The target was a bacterial glucose 1-dehydrogenase, with this sequence: MRLQDKAAIITGAGGGLGRAAALKFAQEGAKLVLVDLNEEALQETIKYIQKANDSTEVYTVKADVTKEEDVKQYVQTAKERFGRIDAFFNNAGIEGQVAPLADYEPGQFDKVIAVNLKGVFLGLKYVLQVMKEQKYGHIVNTASSGGIIAAATFGGYVAAKHGVVGLTRNAAVEYAAEGINVNAICPGPINTDMIKHASVKWYPDNPQQYYDQITAGIPAGRLGEPEEVASLVSFLASDESSYINGTAIAIDGAMTIQ

The starting binder was a nanobody, numbered sequentially along its chain: QVQLQESGGGLVQPGGSLRLSCAASGGTLGSDWLSWVRQAPGEGREWVSSIRTGNGRTFYADSVKGRFTIARDNVKNTLYLLMDSLKSDDTAVYYCAKFYWSIWYLIPDHWGQGTQVTVSS

Predicted starting complex, target first:
């Protein structure tokens, strides 16, 4: 088990990649603090964990990652419950407004920057304070393909995710000598509820057509699965990846390099 | 502000050919994904073909591979669909559409007005 007895925090754990990572971490023997704005979604994640490993020690924190006090709370919960933080999946995020830059609303820009960039920064700040004392830790930040290439009409999202890659590189350089690894993942199209909802929205009578259209542009010929991303996150959160530091790893079926 | 207008549809016999055009006005076709989508009477939309602006790669639904060719003419600001070996199942209204490829999903930008293709003997 890669994460046996490791204390981990996961933000955005109420769904998507966060839920998949929480399930994978539990299967790998971790004890967990799960963080999300949506308490009901966190309880659903606990149900999945209980089915996979009903002995997993799990605590939840309802938190807004843009609020410094809430970030301190989820860090403090891990310190109080586990005495340490060994792994941090810094994953909470939102898509933001969809508009060309000339039409992008500054308030919507502020919102996506606050969640996807400031929220990652606040998590880094307070988790690194703990990991620095320990001389140990693994941090995985969720960037995106939009953290390394352009995505038209997603200017706020792209700016935030490029900033996450920047923070990842900077933190890795600052804390490598302290025994701390900081890396980013850059997912491409992953088979989530968001893709399912889009398929029904754009092809209501034949949602499979949306999947055919979207996968035609992916060299791998398919969407990635949340479990595949969770496996990468688990590896980066473990001692098996100790010489990998400051990288932004694409997991995208070769989409961004074509 | 950009407007897409398809043309070139019509009545054709099985085994025949048509060339569809999609002209842009009020802007350019400059988009990550340019697509043809069709809708037969009483049926849902069906993706037909796409071309990616950055690298010129073309993609086809299984139902049209080997028979249809998508092409772009940047000078004329026009998207084409060359349809060969037409079958009665190809009868539909054909739309051109601009999509942006997102990390999360394809996002439609604009749809054309449609042009009717009828394949019957």

All structures and binding outcomes here were computational estimates, and none was measured.

The first design carried Ile103Leu+Tyr105Phe, both in CDR3, and it came out level with the start. Leu103 kept the contact with the target's Tyr157 and added Ala151 and Phe154. Phe105 stayed on the target's Met194 but exchanged Tyr210 for Phe154, Ile195 and Ala198. Both side chains remained largely nonpolar, and the gains and losses apparently balanced. The start remained the working design.

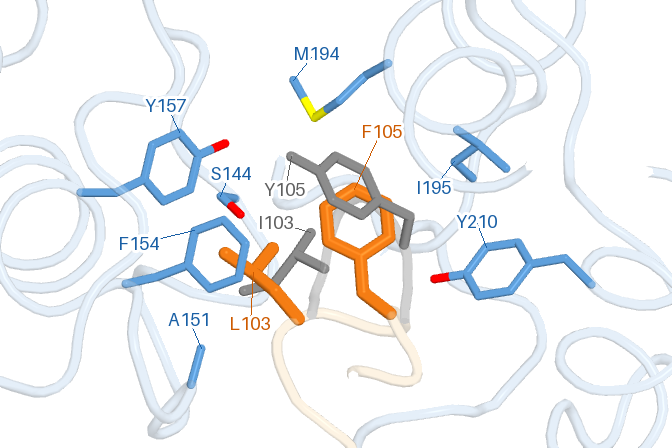
Ile103Leu+Tyr105Phe, with old side chains in gray, new ones in orange, and target residues including Phe154, Tyr157 and Met194 in blue. Here and below, any dashes link polar atoms that lie close in one sampled model; the text counts only contacts that most of the models share.

Next came Arg57Lys in CDR2, which left computed binding about the same. The arginine had formed a hydrogen bond with the target's Gln258, whereas the shorter lysine only grazed it. That bond may have been worth little, or a new one from the binder's Ile103 backbone to the target's Glu95 may have compensated. The edit was set aside.

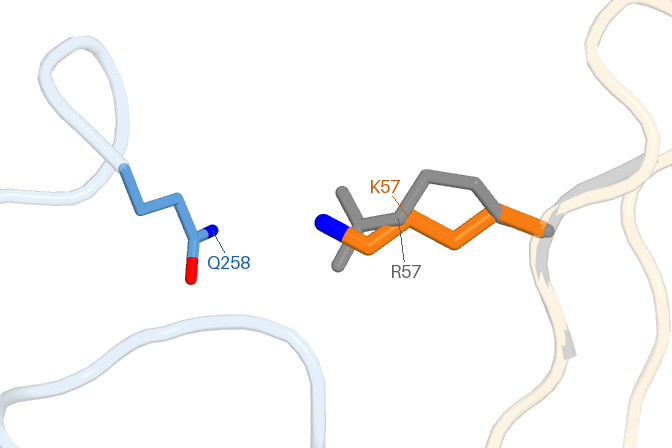
Arg57Lys near the target's Gln258, with the old binder laid onto the new pose.

Asn55Gln+Arg57Lys also made no real difference to the prediction and was not kept. Lys57 again hardly reached the target's Gln258, and neither amide at CDR2 position 55 had a stable partner on the target.

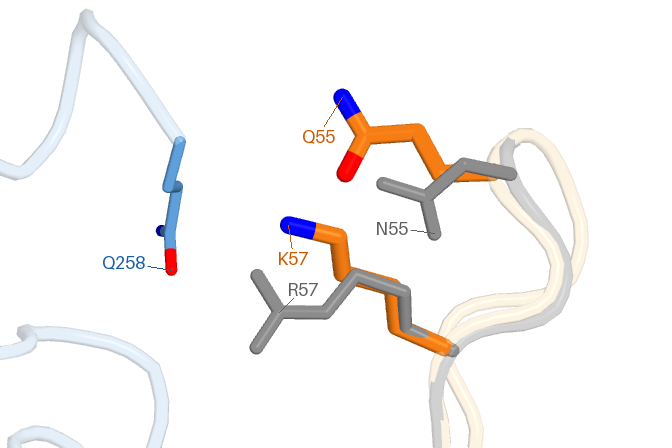
Asn55Gln+Arg57Lys and the target's Gln258, with the old binder superimposed on the new pose.

With Tyr105Val, the design scored on a par with the working design, which stayed in place. Valine held on to the target's Met194 and met Ile195 instead of Tyr210. A small hydrophobic side chain seemed sufficient for this greasy patch, even without a ring or hydroxyl.

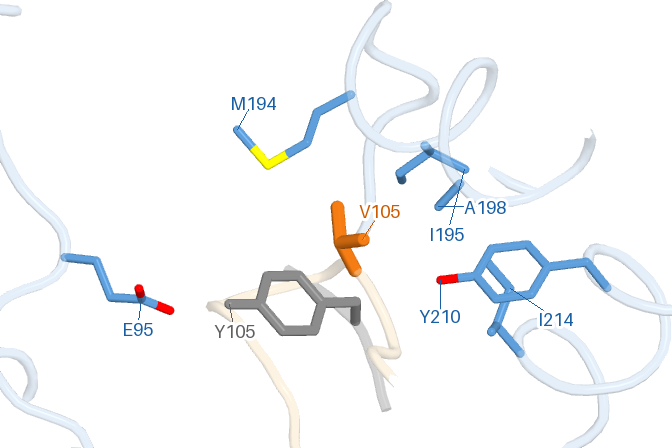
Tyr105Val among the target's Met194, Ile195 and Tyr210.

Asn55Gly was computed to be neutral and was not carried forward. Neither residue made steady contact with the target, so removing the side chain presumably took nothing from the interface.

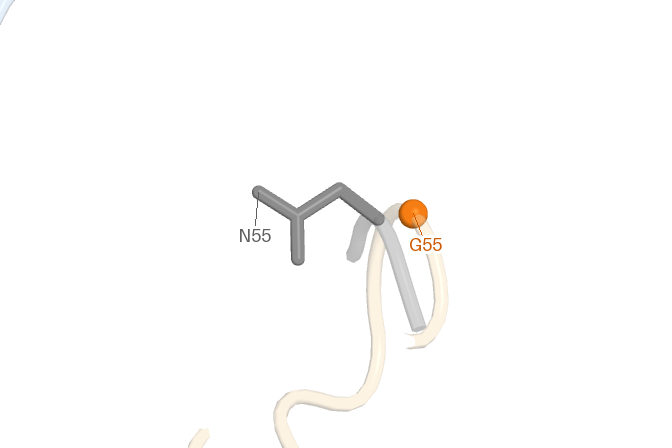
Asn55Gly, with the old binder laid onto the new pose and no target residue near enough to draw.

Back in CDR3, Phe99Lys sent computed binding sharply down. The phenylalanine had only brushed the target's Tyr203 and Gln213, yet with lysine the nanobody could not be placed reliably. A likely reason was the cost of putting a charge where a nonpolar ring had been sheltered. Phe99 stayed.

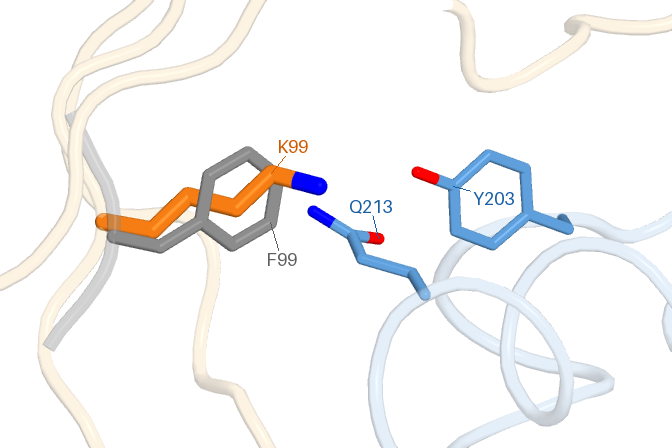
Phe99Lys laid onto the earlier design's pose, beside the target's Tyr203 and Gln213.

Phe59Leu+Tyr105Glu scored far below the working design and was dropped. No dependable model of the complex emerged. In CDR2, Phe59 had rested on the target's Ala216 and Gly217, while Tyr105 had lain against its Met194 and Tyr210. A carboxylate in that nonpolar setting could have been costly, as could losing the flat ring at 59, but the two effects were not separated.

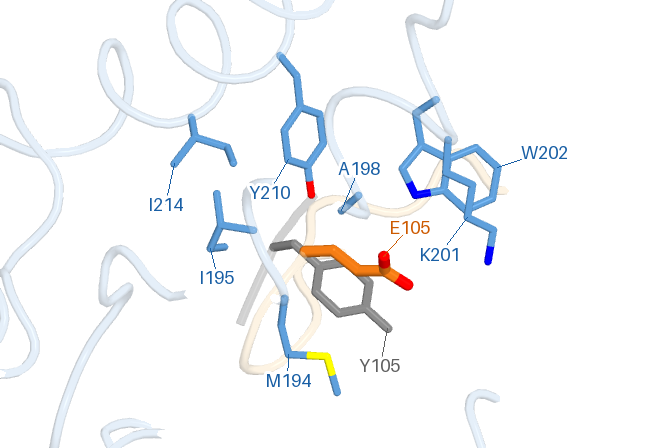
The Tyr105Glu edit, with the target's Met194, Ile195 and Tyr210.

With Trp33Leu+Leu106Phe, the modelled interface deteriorated, and neither edit was kept. Position 33, in CDR1, skimmed the target's Gln213 both before and after. In CDR3, Phe106 preserved the backbone hydrogen bond to the target's Tyr210 and the contact with Ile214, but lost leucine's packing against Tyr210 and Gln213. The binder's Trp101 also came off the target's Ile214. The rigid ring may have fitted poorly, though the smaller residue at 33 could equally have contributed.

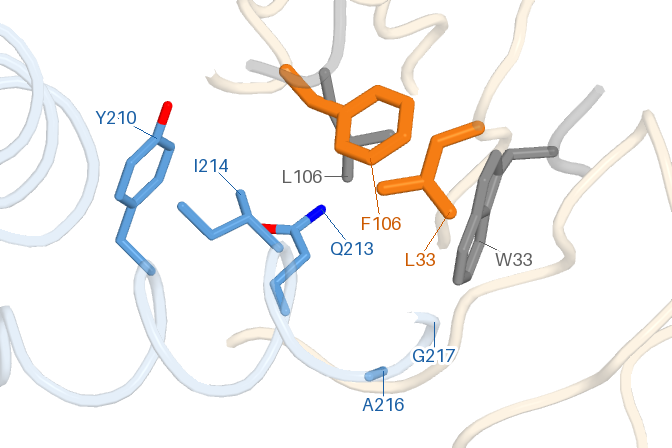
Trp33Leu+Leu106Phe near the target's Tyr210, Gln213 and Ile214.

Trp104Gly, in CDR3, came out ahead in the prediction and gave a new working design. For all its bulk, the tryptophan had made only glancing contact with the target's Tyr157, Ile195 and Ile214. Glycine was similarly loose against the target's Pro189, Ile195 and Ile214, so the contacts did not explain the gain. Perhaps glycine relieved crowding or let the loop turn more easily.

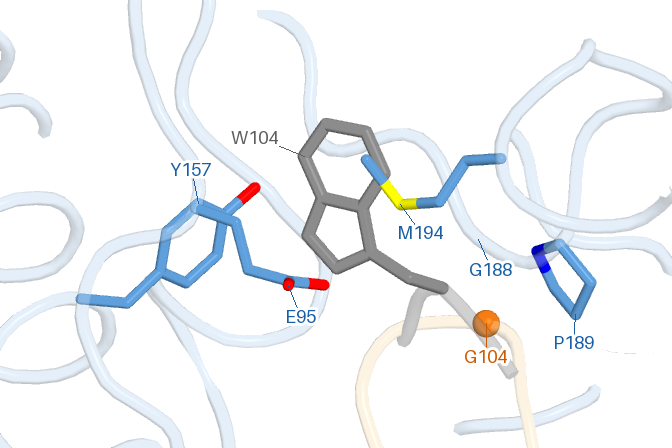
Trp104Gly, with the target's Tyr157, Pro189 and Met194.

On that background, Ser35Ala+Arg52Asn was computed to be unfavorable and was discarded. In CDR1, alanine lacked the hydroxyl through which Ser35 had hydrogen-bonded to the target's Gln213. In CDR2, Asn52 lost the arginine's faint contact with the target's Gln258. Packing by the binder's Trp33, Tyr105 and Leu106 thinned as well. Either edit could have been responsible.

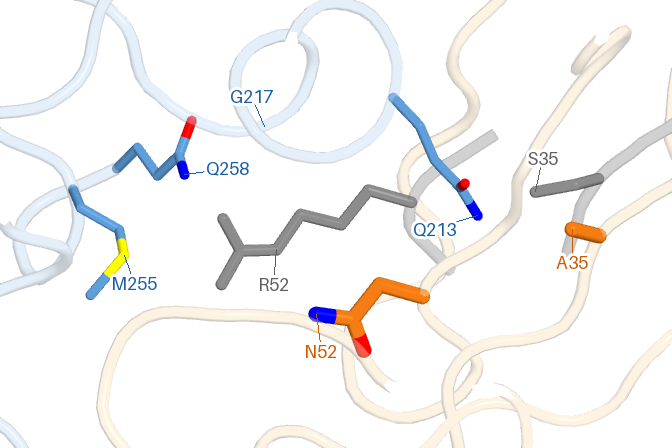
Ser35Ala+Arg52Asn near the target's Gln213, Gly217, Met255 and Gln258.

Then came Arg57Lys+Pro108Leu, and computed binding went up, so both edits entered the working design. Lys57 gave up the hydrogen bond to the target's Gln258. In CDR3, Leu108 lay against the target's Trp202, as proline had, while the binder's Ile103 shifted from the target's Tyr157 to Ile149. Since Arg57Lys alone had been neutral earlier, leucine was the likelier contributor, although it was never tested alone. It may have covered the indole ring better or freed the loop's backbone.

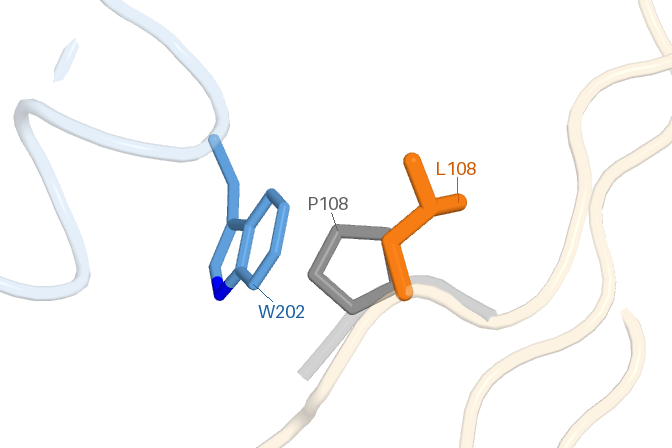
The Pro108Leu edit beside the target's Trp202.

Ser102Val, in CDR3, fell behind in the prediction. Serine had nestled against the target's Ala151 and Phe154 and formed a hydrogen bond with the backbone of Ala152. Of these, valine kept only Phe154. The spot appeared to suit a small side chain whose hydroxyl could pair with the target's main chain, and Ser102 was retained.

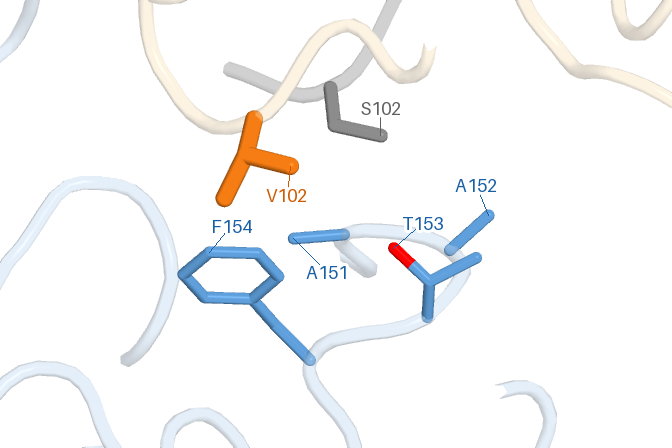
Ser102Val against the target's Ala151, Ala152, Thr153 and Phe154.

Trp33Gln scored below the working design, so the tryptophan stayed. By this stage its ring lay on the target's Gly217, whereas glutamine merely grazed the target's Gln213. The binder's Trp101 also lost contact with that glycine, and its Ser102 lost the hydrogen bond to the target's Ala152. Glycine leaves the backbone exposed, and a broad ring probably covered it better than a flexible amide could.

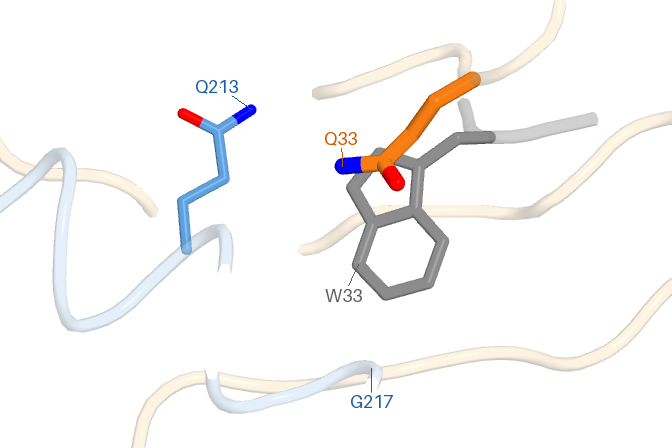
Trp33Gln near the target's Gln213 and Gly217.

With Phe99Trp, the modelled interface improved, and the edit joined the working design. Phenylalanine had scarcely reached the target's Gln213, but the larger indole packed against its Trp202 and Tyr203. The binder's Trp33 also gained contact with the target's Gln213. Together with the lysine result, this suggested that position 99 needed an aromatic side chain, ideally one large enough to meet the target's two rings.

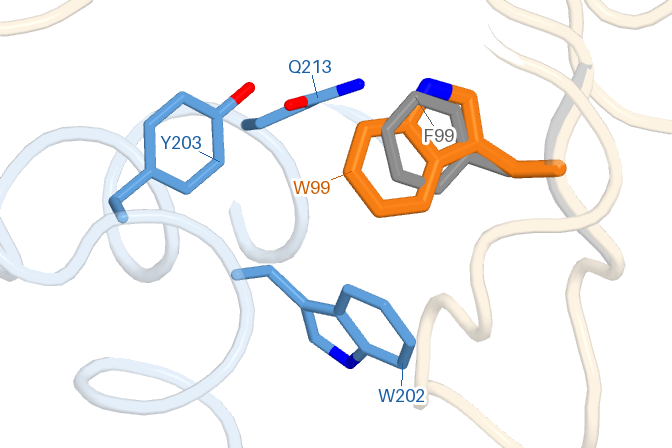
Phe99Trp, with the target's Trp202, Tyr203 and Gln213.

Lys57Ser left computed binding essentially unchanged and was not adopted. Lysine had been in marginal contact with the target's Gln258, and serine had no consistent partner. Neither length nor positive charge seemed to matter much here.

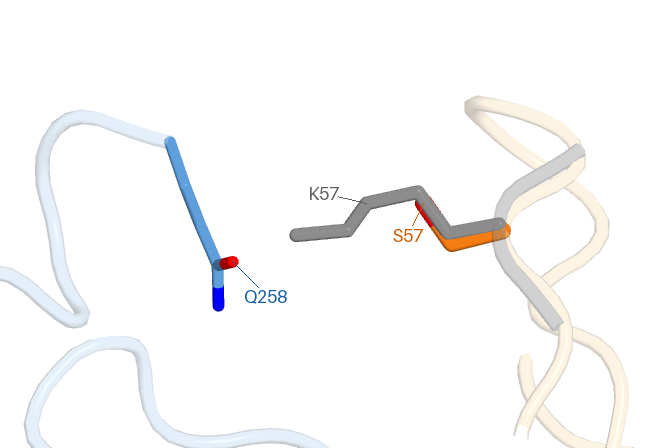
Lys57Ser and the target's Gln258.

The best design overall therefore carried Arg57Lys+Phe99Trp+Trp104Gly+Pro108Leu. It scored far above the start, and its interface was predicted with moderate confidence. Its sequence was: QVQLQESGGGLVQPGGSLRLSCAASGGTLGSDWLSWVRQAPGEGREWVSSIRTGNGKTFYADSVKGRFTIARDNVKNTLYLLMDSLKSDDTAVYYCAKWYWSIGYLILDHWGQGTQVTVSS

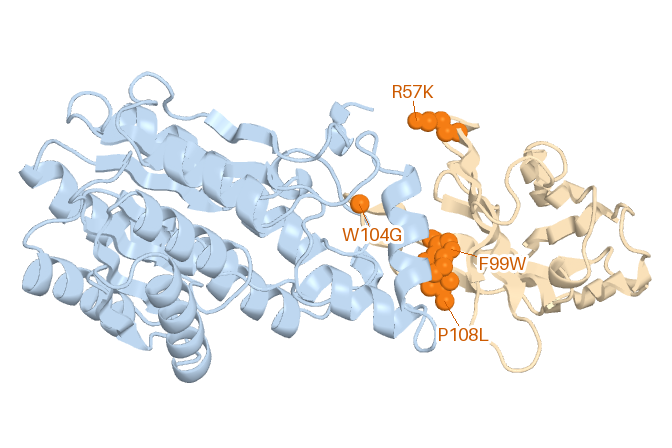
The whole final complex, with the target in pale blue, the binder in pale orange, and side chains that differ from the start as orange spheres.

So what did this target want from a binder? The predictions favored a largely hydrophobic CDR3. Tryptophan at 99 met the target's Trp202 and Tyr203, and leucine at 108 shared that same Trp202. Leucine at 106 lay against the target's Tyr210, Gln213 and Ile214. Position 103 accepted isoleucine or leucine, and position 105 took tyrosine, phenylalanine or valine beside the target's Met194. Among these larger residues, two small ones were preferred: glycine at 104, and serine at 102 with its hydrogen bond to the target's backbone.

Outside CDR3, the favored designs kept Ser35 and the rings of Trp33 and Phe59, which covered the target's Gly217. Framework residues Arg45, Glu46 and Trp47 also made contact, though they were never varied. Positions 55 and 57 tolerated every replacement tried.

The predictions argued most strongly against lysine at 99 and against glutamate at 105 combined with leucine at 59, both of which placed a charge where an aromatic ring had been. They also disfavored valine at 102, glutamine at 33, and the pairs Trp33Leu+Leu106Phe and Ser35Ala+Arg52Asn. Bulk seemed to pay only where the target offered a surface to meet it: tryptophan came out ahead at 99 and behind at 104.